The target, a bacterial DUF5615 domain-containing protein: MKIRFQADVDLNHIIVKATLRRESLIDFQSAQTANLDSLSDLEVLAVAARLGRVLVSHDRKTMPLNFSEFITQTRSSGVIIIPQNISIRAAVEDIVLIWEASEAEEWINRIHILPL

The starting binder, a nanobody: QLQLVETGGGLVKPGGSLRLSCVVSGFTLSDYNMAWVRQAPGKELEWVSTIINRIDFTYYEDSVRGRFTISTDNAKNTLYLQMSSLKPEDTAVYYCARTEIDSINNIDPFGPWGQGTQVTVSS

Here is the predicted structure of the unmutated complex.
């Protein structure tokens, strides 16, 4: 199945817009649409898992630890971490490549930090 | 009883390399998330690197990324920090530590802690 993405609240929305502009077939849901405001990392992981979406977040310090706990009890569709220090262009290129070159099934309980 | 013993520090010139070791006893290393932290003279503790054993995931503070590598040898109950391209700014006492399961970004200030190992980078 094709990957569907979920933006975390802290994700720069320009990354979402630029991804969709580059490839309009990508399903990339906003944090607002998923009502992620004021949710904890574990709650955000739960929402993304329930929706079958790969969570995309800037939080490289706390999200990996929360993810490691989350997957002991619940199946995750995966997490991508985008560090603040890579360019929007590099982030978008890597997201589009992940969508084109991999399947949703490959991301189950997997976390990865960009760049590729 | 819980013990962490850090070794492998020393004096090295800028651009040099060192490998730090942390031998753990009293608990199984692979059951915990482990970190390296450091303290330069007169400064606060600074997080350096973490390994998250459950997901086989490592990550690094920005100033050391690409130069330092955290790893484990579970058969020896030992955590490592391979340091390369060392800079004077890396001069510090280095400690290994467990990360508390329910504590994001926090290293338990009550330990267990070892004595640390001194790394000095100087021309």
């Amino acid at each position: 199945m094709k990957i569907r993405f979920q933006a975390d609240v802290d994700l720069n929305h320009i990354i979402v817009k630029a991804t969709l502009r580059r490839e309009s077939l990508i399903d990339f849901q906003s944090a607002q649409t998923a009502n992620l405001d004021s949710l904890s990392d574990l709650e955000v992981l739960a929402v993304a898992a329930r929706l079958g979406r790969v969570l995309v977040s800037h939080d490289r310090k706390t999200m990996p630890l929360n993810f490691s706990e989350f997957i002991t009890q619940t199946r995750s569709s995966g997490v991508i971490i985008i560090p603040q220090n890579i360019s929007i262009r590099a982030a978008v290129e890597d997201i589009v490549l992940i969508w084109e070159a991999s399947e949703a099934e490959e991301w189950i309980n997997r976390i990865h930090i960009l760049p590729l | 009883q819980l013990q962490l013993v850090e070794t492998g520090g020393g004096l090295v010139k800028p651009g040099g390399s060192l490998r730090l070791s942390c031998v753990v006893s009293g608990f199984t290393l692979s059951d915990y998330n482990m970190a390296w932290v450091r303290q330069a003279p007169g400064k606060e503790l600074e997080w350096v690197s973490t390994i998250i054993n459950r997901i086989d995931f490592t990550y690094y503070e920005d100033s050391v990324r690409g130069r330092f590598t955290i790893s484990t040898d579970n058969a020896k109950n030992t955590l490592y920090l391979q340091m390369s391209s060392l800079k004077p700014e890396d001069t510090a006492v280095y400690y290994c530590a467990r990360t508390e399961i329910d504590s994001i970004n926090n290293i338990d200030p009550f330990g267990p802690w070892g004595q640390g190992t001194q790394v000095t980078v100087s021309s």

The site centred on a helical stretch of the target, from Pro64 to Thr72, flanked by Ile111 and Ile113 on a strand and by Arg60 and Lys61 on a loop. The nanobody met it mainly with CDR2, through Ile52, Arg54, Ile55, Phe57 and Tyr59. Numbering runs sequentially along each chain and follows no antibody scheme. All structures and effects were computed, not measured by experiment.

With the first mutation, R54F in CDR2, predicted binding deteriorated. The binder's Arg54 had hydrogen-bonded to the backbone of target Ser68 and rested against Ile71 and Thr72. Phenylalanine's side chain cannot donate that bond, which may be why no reliable complex emerged.

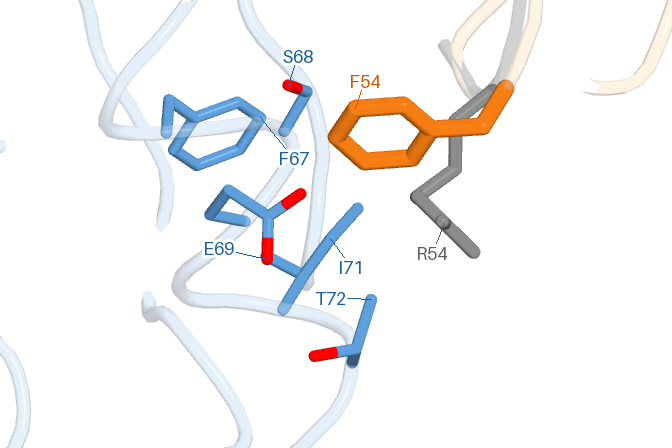
R54F near target Ser68, Ile71 and Thr72, with the old side chain gray, the new one orange and the target blue. These views use one predicted model apiece and draw its polar contacts as dashes; the text counts only contacts that most of the models share.

With I55Y next door, the complex was expected to be less stable. Isoleucine had nestled against target Phe67, Ser68 and Ile111, whereas the tyrosine design could not be placed with confidence. The ring was probably too bulky for this spot.

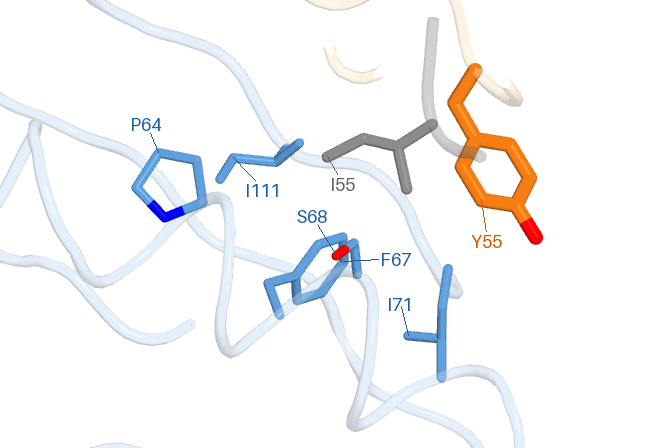
I55Y beside target Phe67, Ser68 and Ile111.

For Y59E in CDR2, the computed call was no difference. Tyrosine had touched target Lys61 and Pro64 and hydrogen-bonded to the Lys61 backbone. Glutamate instead formed a salt bridge with target Arg60, apparently an even trade, and the starting sequence remained the working design.

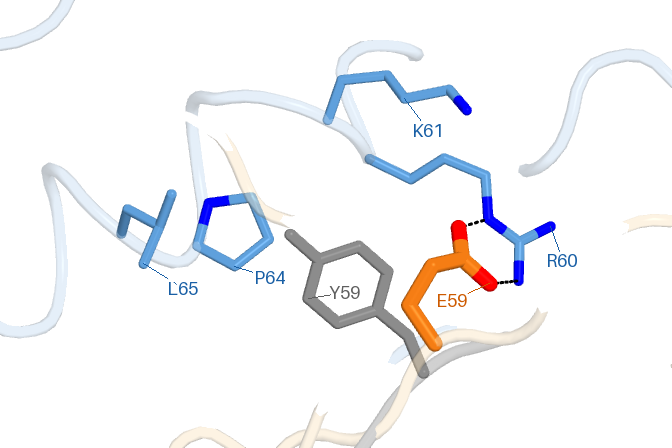
Y59E with target Arg60, Lys61 and Pro64.

In silico, I55V in CDR2 together with N105R and D108E in CDR3 raised affinity greatly. The smaller valine kept isoleucine's partners, Arg105 gave up a faint contact with target Lys61 and Thr62, and neither acid at binder position 108 steadily touched the target. The binder's Phe57 gained target Ile81, while its Tyr59 lost target Lys61. No single mutation could take the credit, and all three entered the working design.

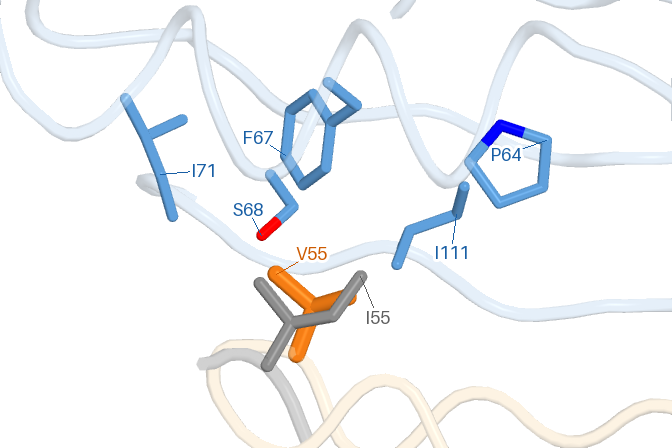
I55V among target Phe67, Ser68 and Ile111.

Next to be evaluated was E100D in CDR3, which badly hurt predicted binding. The binder's Glu100 had no lasting contact with the target, yet shortening it by one carbon left no convincing complex. The contacts did not explain this.

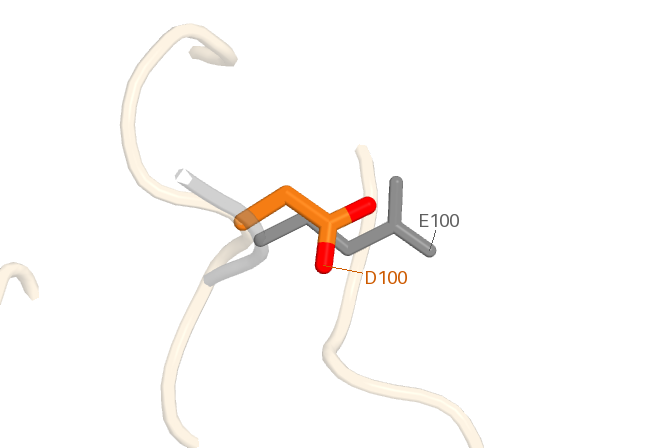
E100D, with no target residue close enough to draw.

For the design combining I52L, F57E and D102M, modelled binding deteriorated sharply, and no dependable arrangement was found. Ile52 had lain against target Pro64 and Leu65, Phe57 had covered target Pro64, Ile81, Ile111 and Ile113, and Asp102 had grazed target Leu65 and Glu69. Putting a charge on the hydrophobic patch was a plausible cause, though it was not tested alone.

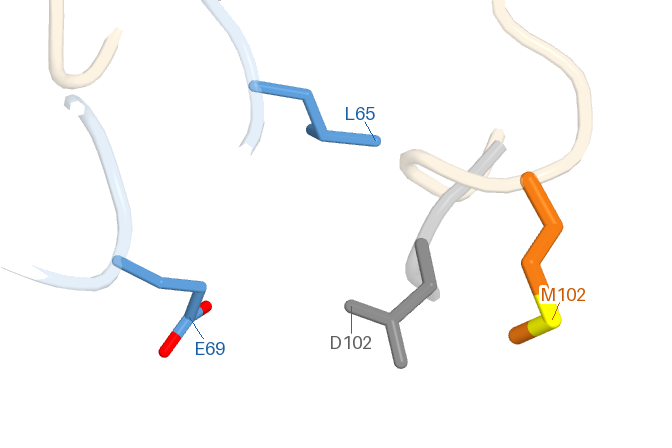
D102M near target Leu65 and Glu69.

Once the binder acquired P109Y in CDR3, the complex was predicted to be more stable. Neither residue held a steady target contact, but the binder shifted, suggesting an indirect effect. Its Asn33, Val55 and Phe57 picked up target Leu65, Ile71 and His112, respectively, while its Val55, Phe57 and Tyr59 let go of target Ser68, Ile81 and the Arg60 backbone. The mutation was carried forward.

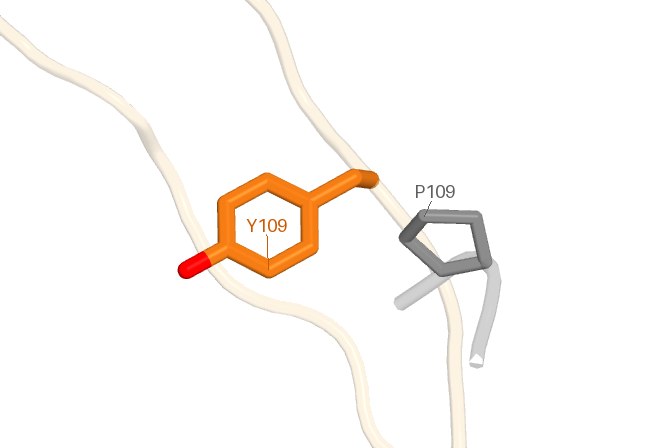
P109Y, with no target residue within drawing range.

E100D was tried on this new working design, and the computed call was much worse. As before, the glutamate had no steady partner on the target, and the aspartate design could not be reliably positioned.

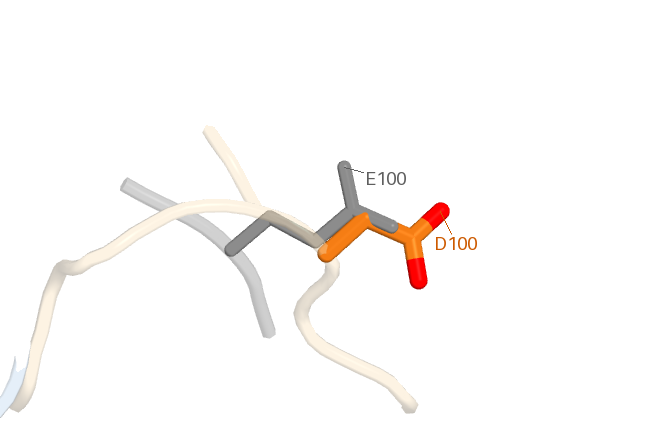
E100D, without any target residue near enough to show.

S103D in CDR3 was expected to lower affinity substantially. Serine had hydrogen-bonded to target Asn66 while touching Leu42, and aspartate kept only the Leu42 contact. The binder's Arg54 also lost a hydrogen bond to target Ser68, and a new one from its Asn106 to target Asp41 evidently did not compensate.

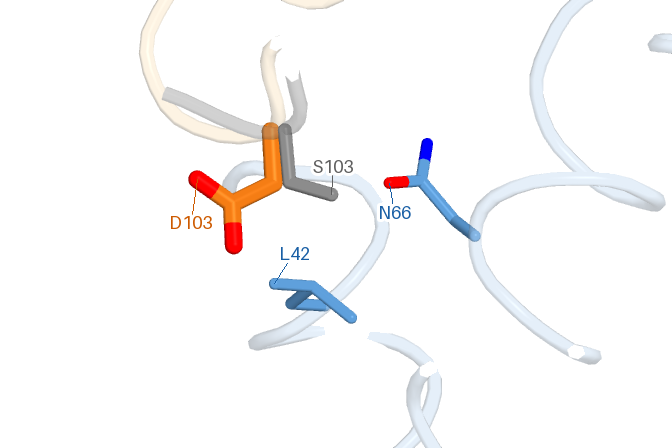
S103D beside target Leu42 and Asn66.

Binding was then modelled for N106T, also in CDR3, which hurt it severely. The asparagine had hydrogen-bonded to target Thr62 and Asn66. Threonine, shorter and branched, probably could not span them, and it gave no trustworthy complex.

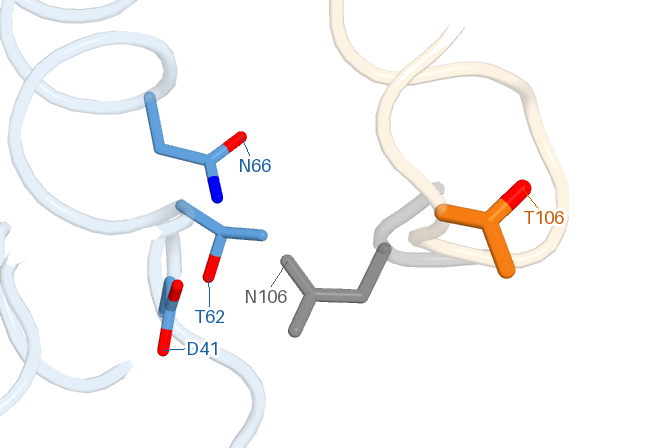
N106T with target Asp41, Thr62 and Asn66.

For the N106H design, predicted binding fell steeply. Histidine can form hydrogen bonds, but it too left the binder's placement uncertain. Target Thr62 and Asn66 seemed to need the particular size and geometry of asparagine's amide.

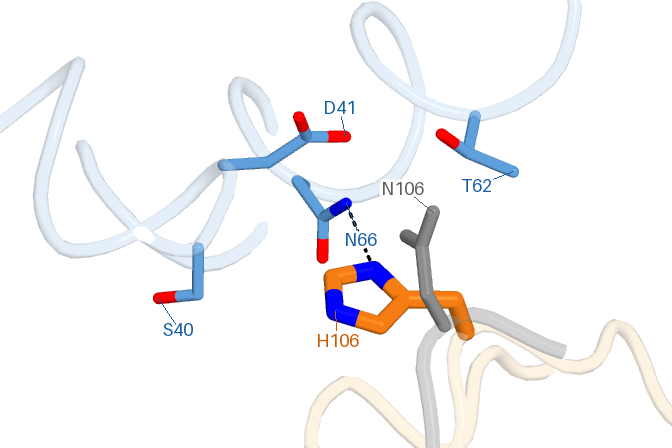
N106H near target Asp41, Thr62 and Asn66.

With R54T, the computed complex was far less stable. By now the binder's Arg54 formed a salt bridge with target Glu69, besides hydrogen-bonding to Ser68 and lying along Ile71 and Thr72. Threonine merely brushed Ser68, apparently lacking both the reach and the charge.

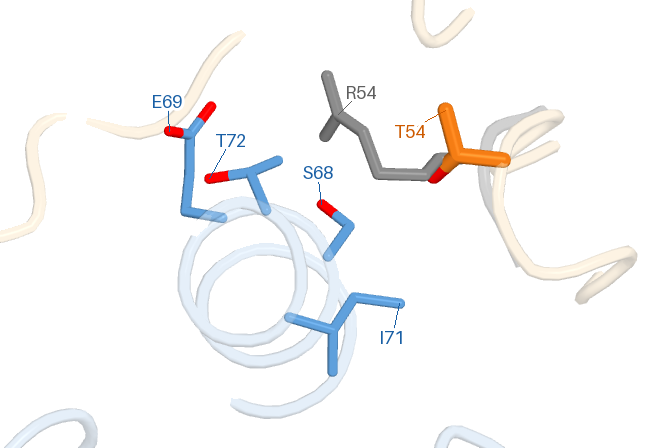
R54T against target Ser68, Glu69, Ile71 and Thr72.

For Y59D, the predicted call was better binding. Tyrosine had been left touching only target Pro64, and aspartate replaced that with a salt bridge to target Arg60. The binder's Phe57 lost target His112, and its Arg65 came close to the like charge of target Arg60. Aspartate may have succeeded where glutamate broke even because tyrosine now had less to lose, although the two acids were never compared in the same background. Y59D joined the working design.

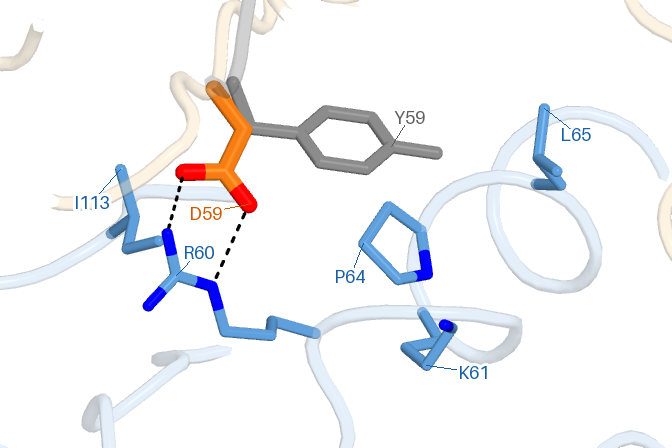
Y59D with target Arg60, Lys61 and Pro64.

In silico, E100D on this background lowered affinity markedly. Glutamate had just grazed target Leu65, and aspartate did not hold even that. The binder's Asn33 and Ile101 lost target Leu65 and Thr62, respectively, hinting that the mutation disturbed how the loops sat.

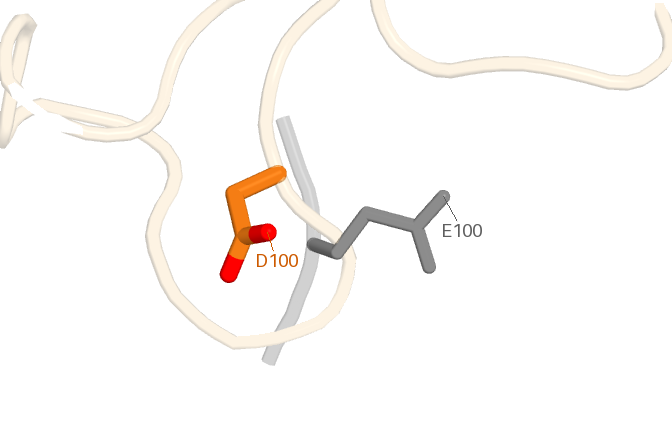
E100D, with no target residue close enough to appear.

Evaluation moved to I101K in CDR3, which greatly hurt modelled binding. Isoleucine had pressed against target Thr62 and Leu65, while lysine scarcely reached Leu65. The binder's Ser103 also lost target Leu42 and Asn66, so the branched hydrophobic side chain probably helped anchor this part of the loop.

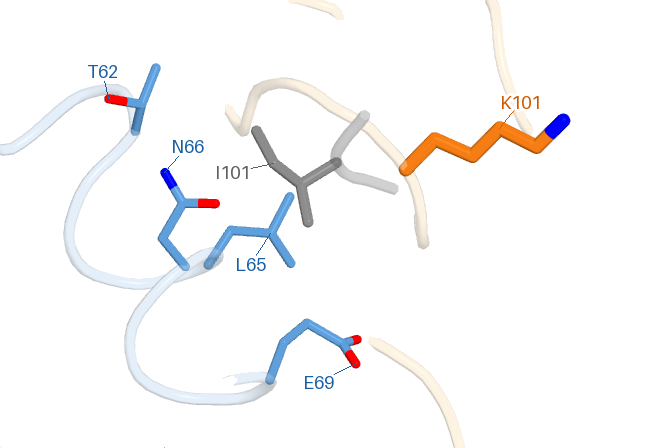
I101K near target Thr62, Leu65 and Asn66.

With the reversal R105N, predicted binding persisted essentially unchanged. Neither residue had a steady target partner, suggesting that N105R contributed little to the earlier triple mutation. The working design kept arginine.

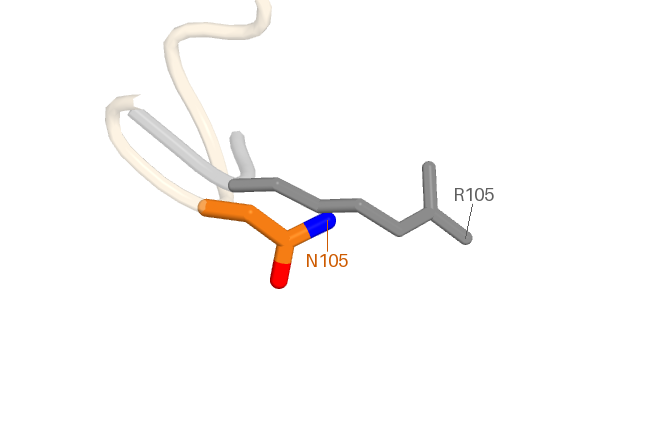
R105N, with no target residue near enough to draw.

When the binder took on R54E, the complex was expected to be much less stable, and no clear binding mode emerged. Arginine had paired with target Glu69 and bonded to Ser68, whereas glutamate would presumably be repelled by Glu69.

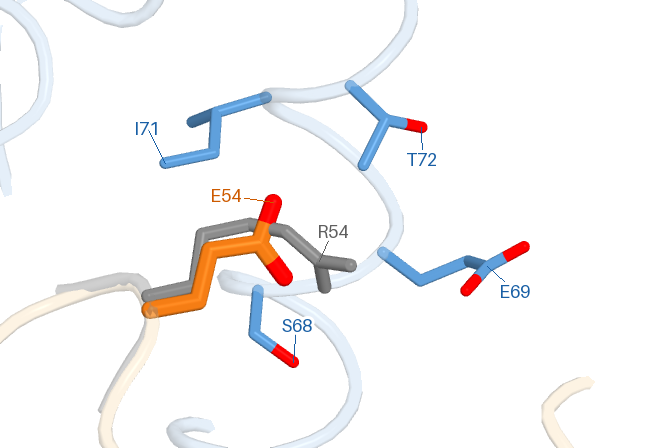
R54E beside target Ser68, Glu69 and Thr72.

For R54Y, F57H and E100K together, the computed call was far worse, with no credible complex. The design removed arginine's salt bridge to target Glu69, put a more polar ring by target Pro64, Ile111 and Ile113, and reversed a charge near target Leu65. Their effects could not be separated, though every single replacement of the binder's Arg54 had already been costly.

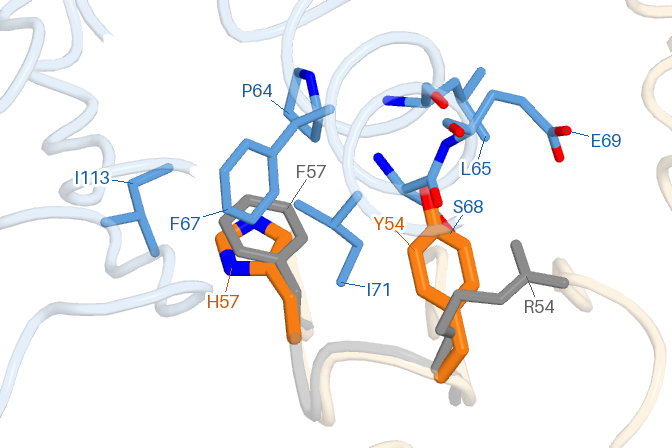
R54Y and F57H with target Pro64, Ser68, Glu69 and Ile113.

In silico, E100R did not appreciably alter affinity, and it was not kept. Arginine lost glutamate's faint contact with target Leu65 and made no steady one of its own. Since charge reversal was tolerated and aspartate was not, side-chain length may have mattered more than charge here.

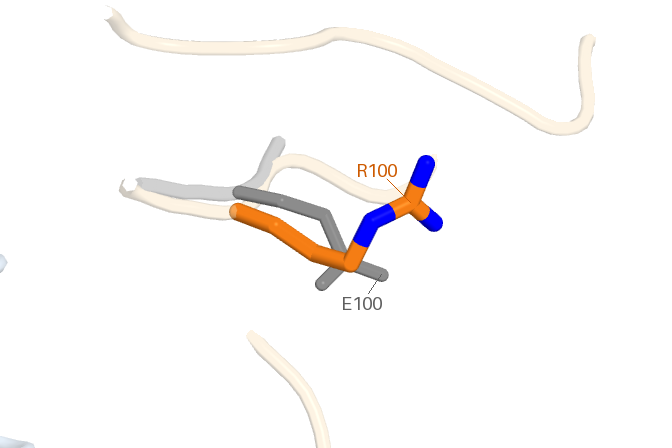
E100R, without a target residue in drawing range.

The best design overall carried I55V, Y59D, N105R, D108E and P109Y, had a confidently modelled interface, and was predicted to bind far better than the start: QLQLVETGGGLVKPGGSLRLSCVVSGFTLSDYNMAWVRQAPGKELEWVSTIINRVDFTDYEDSVRGRFTISTDNAKNTLYLQMSSLKPEDTAVYYCARTEIDSIRNIEYFGPWGQGTQVTVSS

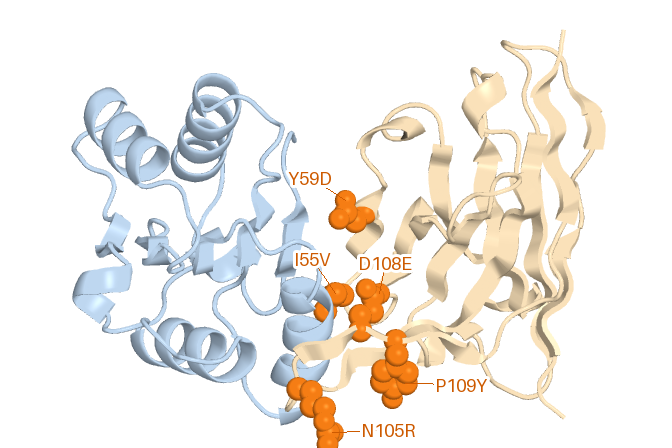
The final complex, with the target pale blue, the binder pale orange and the side chains that differ from the start as orange spheres.

For this target, the predictions favored a hydrophobic centre edged with well-fitted polar contacts. In CDR2, that meant Ile52 on target Pro64 and Leu65, a compact aliphatic residue at 55 against target Phe67 and Ile111, and Phe57 over the target's strand isoleucines. On either side, they favored arginine at binder position 54 for target Ser68 and Glu69, and aspartate at 59, which joined the binder's framework Asp62 in pairing with target Arg60.

In CDR3, they favored hydrophobic Ile101 on target Thr62 and Leu65, with the small, neutral Ser103 and Asn106 hydrogen-bonding to target Asn66. Tyrosine at binder position 109 and a long side chain at 100 were preferred despite little direct contact. The binder changes they argued against were replacing Arg54 or Asn106, placing a large ring at 55, introducing lysine at 101 or aspartate at 103, and shortening Glu100 to aspartate.